# Designing a minibinder against a stress-response A/B barrel protein

A helical surface that mixes greasy side chains with lysines poses a double problem: a binder must cover the nonpolar groups without stranding charges away from water. Such a site occurs on the target here, a bacterial stress-response A/B barrel domain-containing protein, and the binder is a helical protein of 93 residues. Every structure and every effect on binding described below is predicted by computation, not measured.

Target sequence: MKTLKKIFFIATLFAFVSCNNTKPAGYYHVLLLEYDVNTPQTEMINDILHFKDISDVLDVAIGKIESNERNTITNFGYSIVLTFKDKQGLDNYLKHPYHIKTYNKYKPLIKAMYTADFEPLKMN

Starting binder: STSMELSDAAMAILNKSKNAEEAKEKLLAFIEEEGSDDAAEMVAAVIYVRIDEMIEKGEDPEDYFKAAFEVLGGIDDEDVAEMLEKIREMRDQ

Here is the predicted structure of the unmutated complex.
Amino acid sequence: MKTLKKIFFIATLFAFVSCNNTKPAGYYHVLLLEYDVNTPQTEMINDILHFKDISDVLDVAIGKIESNERNTITNFGYSIVLTFKDKQGLDNYLKHPYHIKTYNKYKPLIKAMYTADFEPLKMN
Amino acid sequence: STSMELSDAAMAILNKSKNAEEAKEKLLAFIEEEGSDDAAEMVAAVIYVRIDEMIEKGEDPEDYFKAAFEVLGGIDDEDVAEMLEKIREMRDQ
């Protein structure tokens, strides 16, 4: 007859809950960009995705803008979305040396750029 | 973006200046003309990036360290002070 000692892992369950480090996005920085055809696109995409390593940046998404009947934006190849806790987070990101270095690296290749910054509106 | 216009203007000053002394004079004038914390903070970050790139290329950054201390050293701004300390740490390595 084997006696099994059961160990409660309640502390393990709490550790998994406490590992959730997702912060709510309070401010959005949205870009539409067109780059010169000679842009090293894989390198550029990877450099931009590393904006997530800046502590104020909550999330980074970059994508090729799809060509379809619903898409009315025809002058831009890429969209970038960055999220922050608040506007101060965006301001810190814009002054961060990694952002400045990356921006200046690709600036000569930017043919067109529009930006939209906003705080999400809340339902009442 | 106003912040990116400040960044572009500060970088253009560095690119068009023939030496560190000219860059210093023009950056001081730029900060005074803009009259904002954002301009001073952006100049500090842009100078940091320039010096870091000079070091990577094996160029002698000493005159640009001196220019950085003269441009930024009198500015009462927490973010400028933090960037200036990072610049000082690069020099001391």

At the outset, binder helix 3 lies against the target's Pro97 and Ile100, its acidic residues pairing with target Lys95 and Lys101. Helix 1 reaches target Leu94, His99, Tyr103, Asn104 and Lys107. Each step modifies the best design so far and is compared with it. Replacements and numbered helices always belong to the binder.

## Met4Ser, Met42Ala and Ala45Glu

With Met4Ser, Met42Ala and Ala45Glu, computed binding goes down sharply. Met4 in helix 1 originally rests against target His99 and Tyr103, while in helix 3 Met42 covers target Lys95 and Ile100, which Ala45 grazes. The variant cannot be placed reliably. Removing nonpolar surface while bringing a charge near Ile100 is a plausible cause.

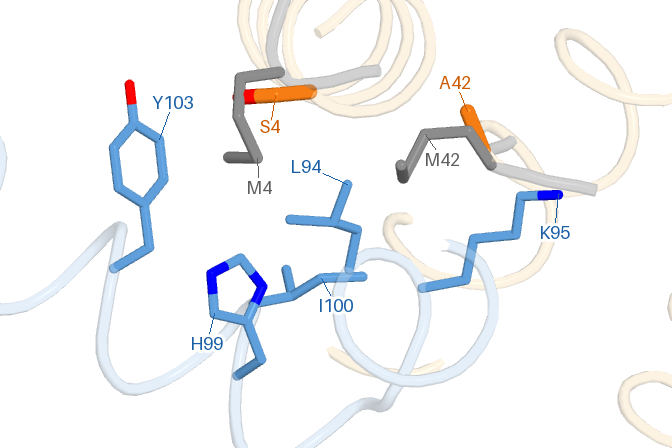
Met4Ser and Met42Ala overlaid on the earlier pose near target Lys95, His99, Ile100 and Tyr103, with old side chains gray, new ones orange and target residues blue. Throughout, dashed lines are the polar contacts of just the one model drawn; only those that persist from model to model count as bonds in the text.

## Asp38Gln and Met42Val

Predicted binding is essentially unchanged by Asp38Gln and Met42Val in helix 3. Gln38 gives up the salt bridge to target Lys95, and the shorter Val42 only brushes that lysine and leaves Ile100. Binder Asp8 loses its hydrogen bond to target Tyr103, but Ala45 gains contact with target Pro97, perhaps compensating. The starting design stays.

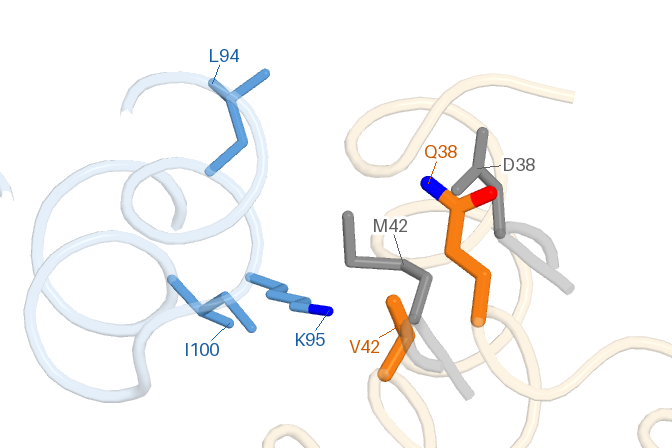
Met42Val and Asp38Gln beside target Leu94, Lys95 and Ile100.

## Met11Glu and Asp38Glu

Met11Glu and Asp38Glu together improve predicted binding. In helix 1, Glu11 turns a packing contact with target Asn104 into a hydrogen bond, which suits an amide. Glu38 loses the salt bridge to target Lys95, but binder Asp79 forms one instead. Either replacement could be responsible, and both are carried forward.

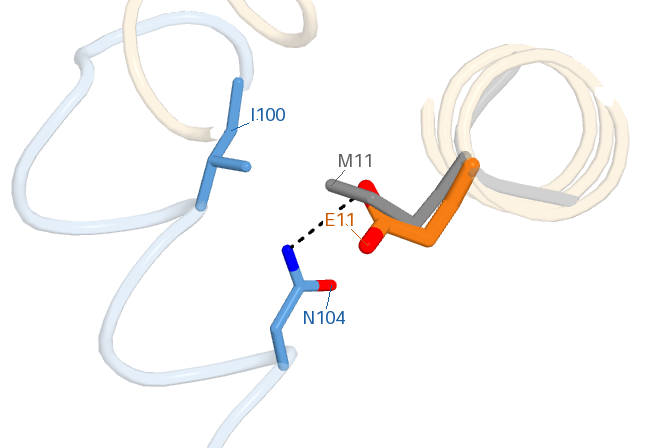
Met11Glu with target Ile100 and Asn104.

## Glu11Tyr, Glu41Arg and Ala45Asp

After Glu11Tyr, Glu41Arg and Ala45Asp, computed binding falls steeply, and the complex has no dependable arrangement. Glu11 had hydrogen-bonded to target Asn104, while Glu41 and Ala45 in helix 3 met target Lys95 through a salt bridge and packing, respectively. Arginine may repel that lysine, and aspartate again puts an acid beside a nonpolar patch. The set is discarded.

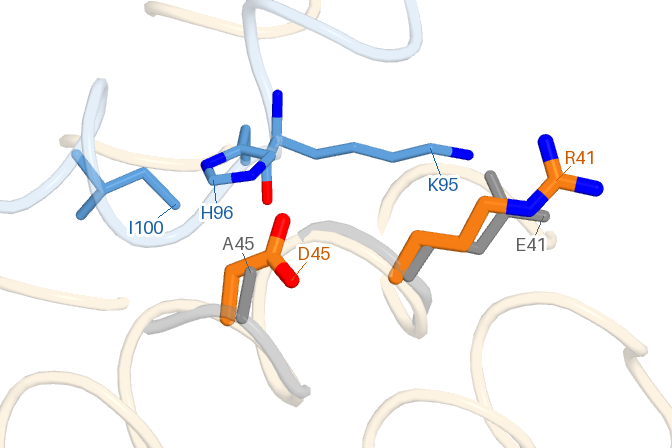
Ala45Asp and Glu41Arg overlaid on the earlier pose near target Lys95, His96 and Ile100.

## Glu11Ser, Phe30Tyr and Ala45Val

Computed binding goes up with Glu11Ser, Phe30Tyr and Ala45Val. Where Ala45 touched target Lys95, Val45 fits against Pro97 and Ile100, a natural match for a small branched hydrocarbon. Ser11 merely skims target Asn104, and position 30 in helix 2 stays off the interface.

Binder Met4 extends its contacts to target Leu94 and Ile100, and Glu41 lies closer along target Lys95, although the Asp79 bridge and some packing by Ser3 and Asp8 disappear. Valine is an attractive explanation, but its effect is not isolated. All three replacements enter the best design so far.

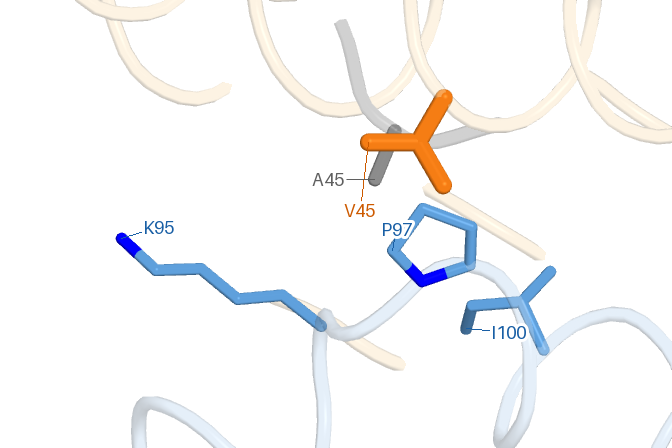
Ala45Val among target Lys95, Pro97 and Ile100.

## Glu53Met and Asp60Lys

Glu53Met and Asp60Lys leave predicted binding about level. Glu53 in helix 3 hardly reaches target Lys101, whereas methionine lies along both Lys101 and Lys105. Loop position 60 engages the target in neither form. Extra contact with flexible lysines apparently offers little, and neither replacement is kept.

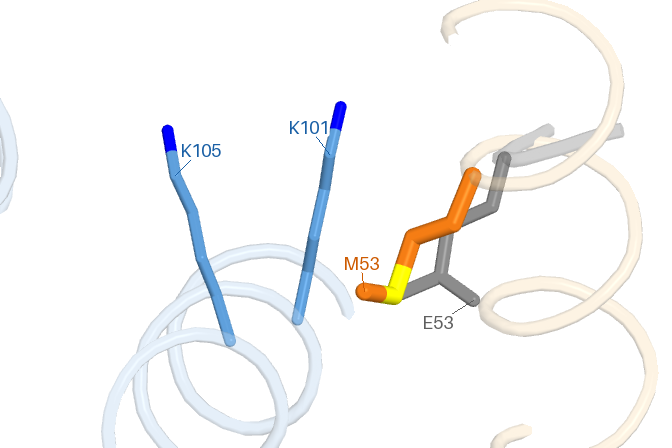
Glu53Met next to target Lys101 and Lys105.

## Asn15Lys, Lys66Asp and Ala81Lys

With Asn15Lys, Lys66Asp and Ala81Lys, computed binding scarcely moves. These positions, in helices 1, 4 and 5, make no lasting contact with the target before or after, which probably explains why altered charges are tolerated. Binder Ser3 settles against target Lys95, but the set is not adopted.

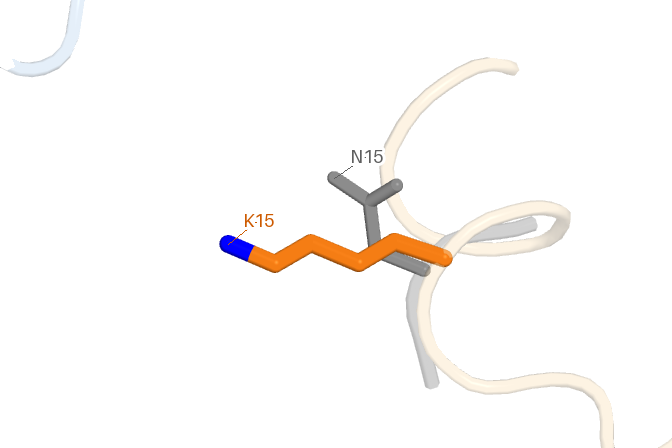
Asn15Lys, with no target residue near enough to be drawn.

## Asp8Met and Ser11Thr

Asp8Met and Ser11Thr in helix 1 reduce predicted binding. Asp8 both hydrogen-bonds to target Tyr103 and forms a salt bridge with Lys107; methionine can only lean on the tyrosine. Thr11 remains as marginal to target Asn104 as serine, so the lost polar pairing is the likelier cause. The pair is dropped.

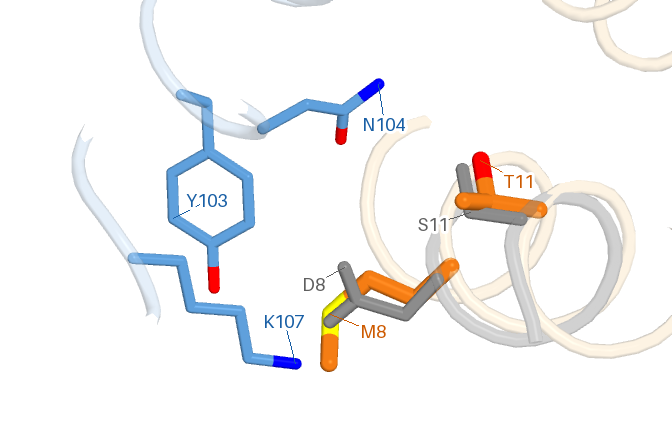
Asp8Met and Ser11Thr facing target Tyr103, Asn104 and Lys107.

## Met42Tyr, Val49Met and Glu56Arg

Met42Tyr, Val49Met and Glu56Arg, all in helix 3, send computed binding far down, leaving no trustworthy model of the complex. Previously, Met42 covered target Lys95 and Ile100, Val49 nestled among Pro97, Ile100 and Lys101, and Glu56 paired with Lys101. Crowding and charge repulsion may both contribute. None is retained.

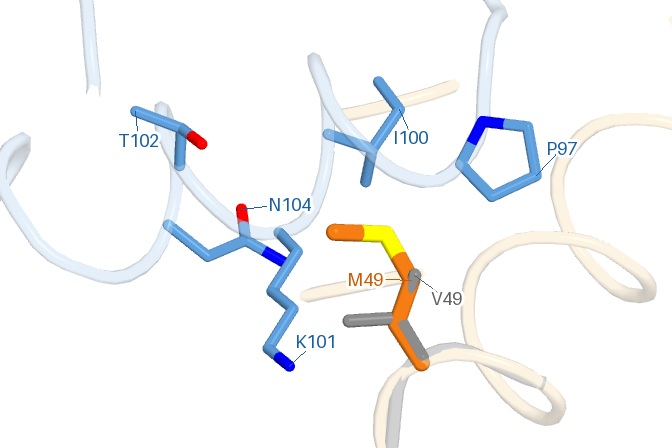
Val49Met overlaid on the earlier pose near target Pro97, Ile100 and Lys101.

## Ser3Tyr and Asp8Phe

When helix 1 takes Ser3Tyr and Asp8Phe, predicted binding is reduced. Tyr3 rests on target Lys95, which serine only grazed, and Phe8 trades the polar bonds of aspartate for packing against target Asn104, Lys107 and Pro108. Binder Ser7, Ser11 and Glu53 gain contacts, but the Val49, Asp52 and Met83 contacts with target Ile100, Lys101 and Pro97, respectively, are lost. The rings seem to shift the interface unprofitably and are set aside.

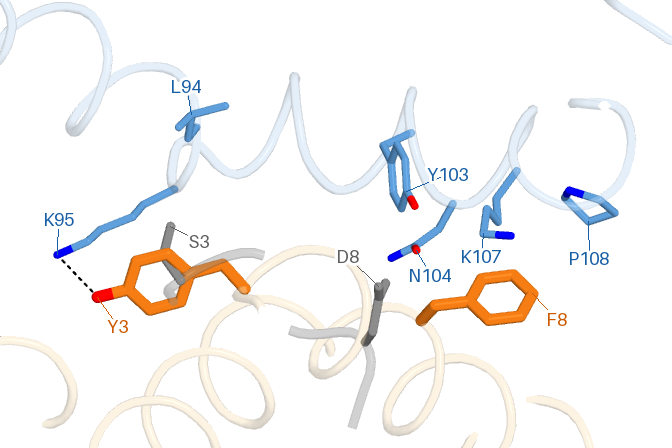
Asp8Phe and Ser3Tyr with target Lys95, Tyr103, Asn104, Lys107 and Pro108.

## Met4Trp, Ser7Leu and Ser11Gln

Predicted binding is greatly reduced by Met4Trp, Ser7Leu and Ser11Gln. Locally they look reasonable: Trp4 keeps the partners of methionine, while Leu7 and Gln11 turn faint contacts into packing on target Ile100 and a hydrogen bond to Asn104. However, binder Met42 and Val45 lose Ile100, and Asp8 loses its bridge to target Lys107. Added bulk on helix 1 may pry helix 3 away, and the set is rejected.

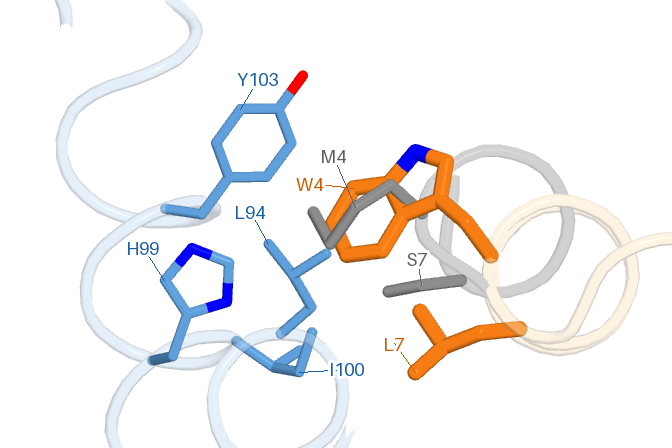
Met4Trp and Ser7Leu against target Leu94, His99, Ile100 and Tyr103.

## Ser3Asn and Glu56Lys

Ser3Asn with Glu56Lys brings a large drop in computed binding. Position 3 only exchanges glancing contacts with target Leu94 and Lys95 for one with Asp91. Lys56, however, sets a positive charge near target Lys101 where a salt bridge stood. Repulsion is the probable cause, consistent with the earlier arginine variant. Neither replacement is kept.

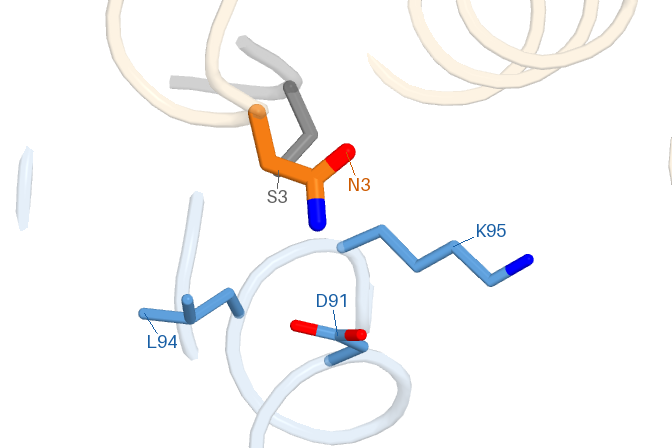
Ser3Asn near target Asp91, Leu94 and Lys95.

## Ser3Thr and Val46Trp

Computed binding goes down with Ser3Thr and Val46Trp. Thr3 firms up the contact with target Leu94 and Lys95. In helix 3, Trp46 covers target Ile100 and Asn104, where valine hardly reached Ile100. The Asp79 bridge returns, but binder Met4 and Val49 lose Ile100 and Glu41 packs less against target Lys95. The indole may displace better-fitting neighbours, and the pair is left behind.

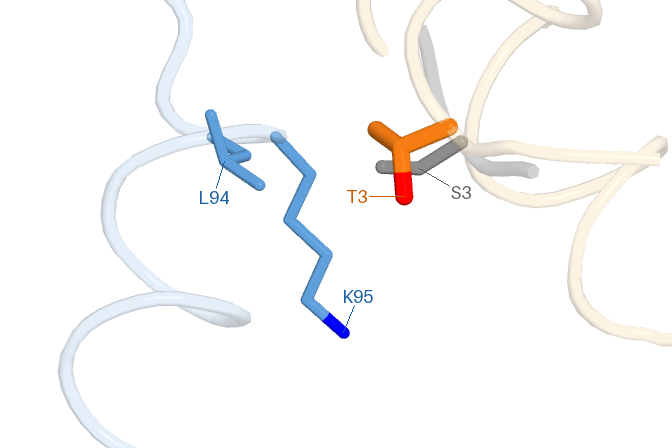
Ser3Thr beside target Leu94 and Lys95.

## Val45Tyr and Val49Tyr

Under Val45Tyr and Val49Tyr, predicted binding is severely reduced, and no credible docked structure emerges. Both valines sit against target Pro97 and Ile100, one turn apart on helix 3. So close an approach probably leaves no room for a pair of aromatic rings, and the valines stay.

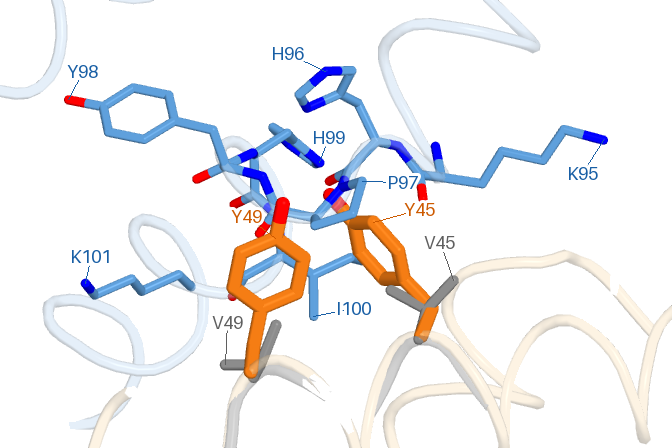
Val49Tyr and Val45Tyr overlaid on the earlier pose around target Pro97, Ile100 and Lys101.

## Asp8Trp and Met83Ile

Asp8Trp and Met83Ile lower computed binding markedly. Like phenylalanine, Trp8 contacts target Asn104, Lys107 and Pro108 at the expense of the polar bonds. In helix 5, Ile83 no longer reaches target Pro97. Despite peripheral gains, binder Met42 and Val49 lose target Ile100, and Met4 loses Leu94. Both edge and centre appear weakened, and the pair is discarded.

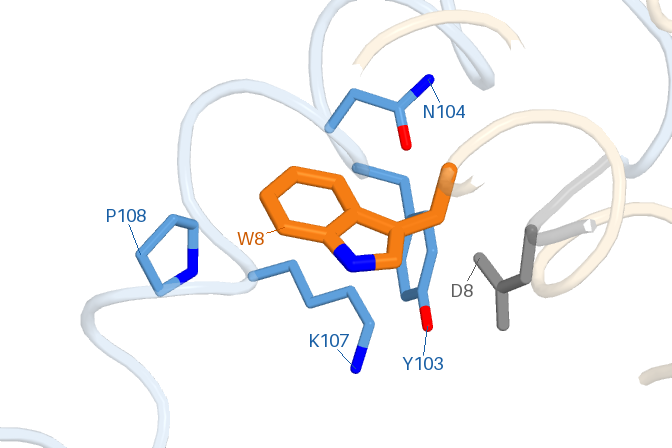
Asp8Trp with target Tyr103, Asn104, Lys107 and Pro108.

## Asp8Asn and Val49Ile

With Asp8Asn and Val49Ile, predicted binding is much reduced. Uncharged Asn8 only brushes target Tyr103, Asn104 and Lys107, forming neither of aspartate's bonds. Ile49 keeps valine's partners, but binder Met4 and Met42 lose target Ile100. The missing charge, the extra carbon or both may be responsible, and neither is carried forward.

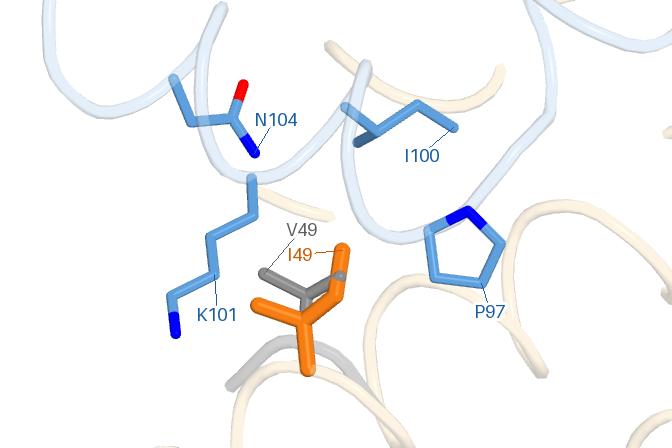
Val49Ile among target Pro97, Ile100, Lys101 and Asn104.

## The resulting design

The best design overall comes from the fifth step and carries Met11Ser, Phe30Tyr, Asp38Glu and Ala45Val. Its predicted binding is improved over the start, and its interface is modelled with confidence.

Final binder: STSMELSDAASAILNKSKNAEEAKEKLLAYIEEEGSDEAAEMVAVVIYVRIDEMIEKGEDPEDYFKAAFEVLGGIDDEDVAEMLEKIREMRDQ

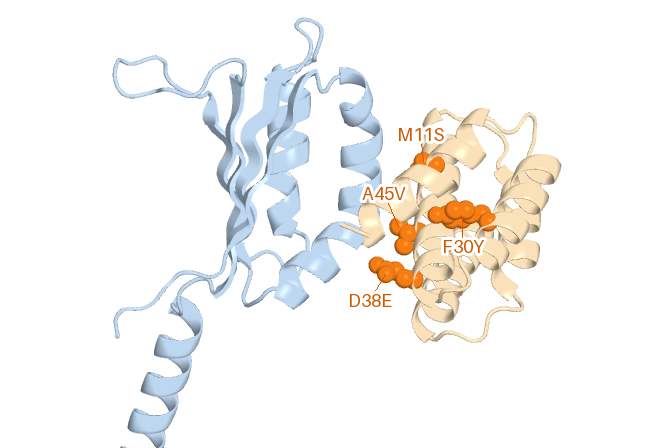
The whole final complex, with the target pale blue, the binder pale orange and side chains that differ from the start as orange spheres.

## What this target asks of a binder

Because replacements come in groups, preferences at single positions remain inferences. The predictions favor a closely fitted nonpolar centre around target Pro97 and Ile100: small branched valines at binder positions 45 and 49, supported by Met4, Met42, Tyr48 and Met83. Position 42 tolerates valine in the one pairing tried.

Around that centre, they favor acids facing the target's lysines: Asp8 for Lys107 and the Tyr103 hydroxyl, Glu41 for Lys95, and Asp52 and Glu56 for Lys101. The salt bridge from position 38 appears dispensable, and serine suffices at position 11.

The changes to avoid are loss of the acid at position 8, positive charge at 41 or 56, acids at 45, and added bulk at 4, 42, 46 or 49 or a ring at 45. New contacts do not repay a loosened hold on target Ile100 in these models.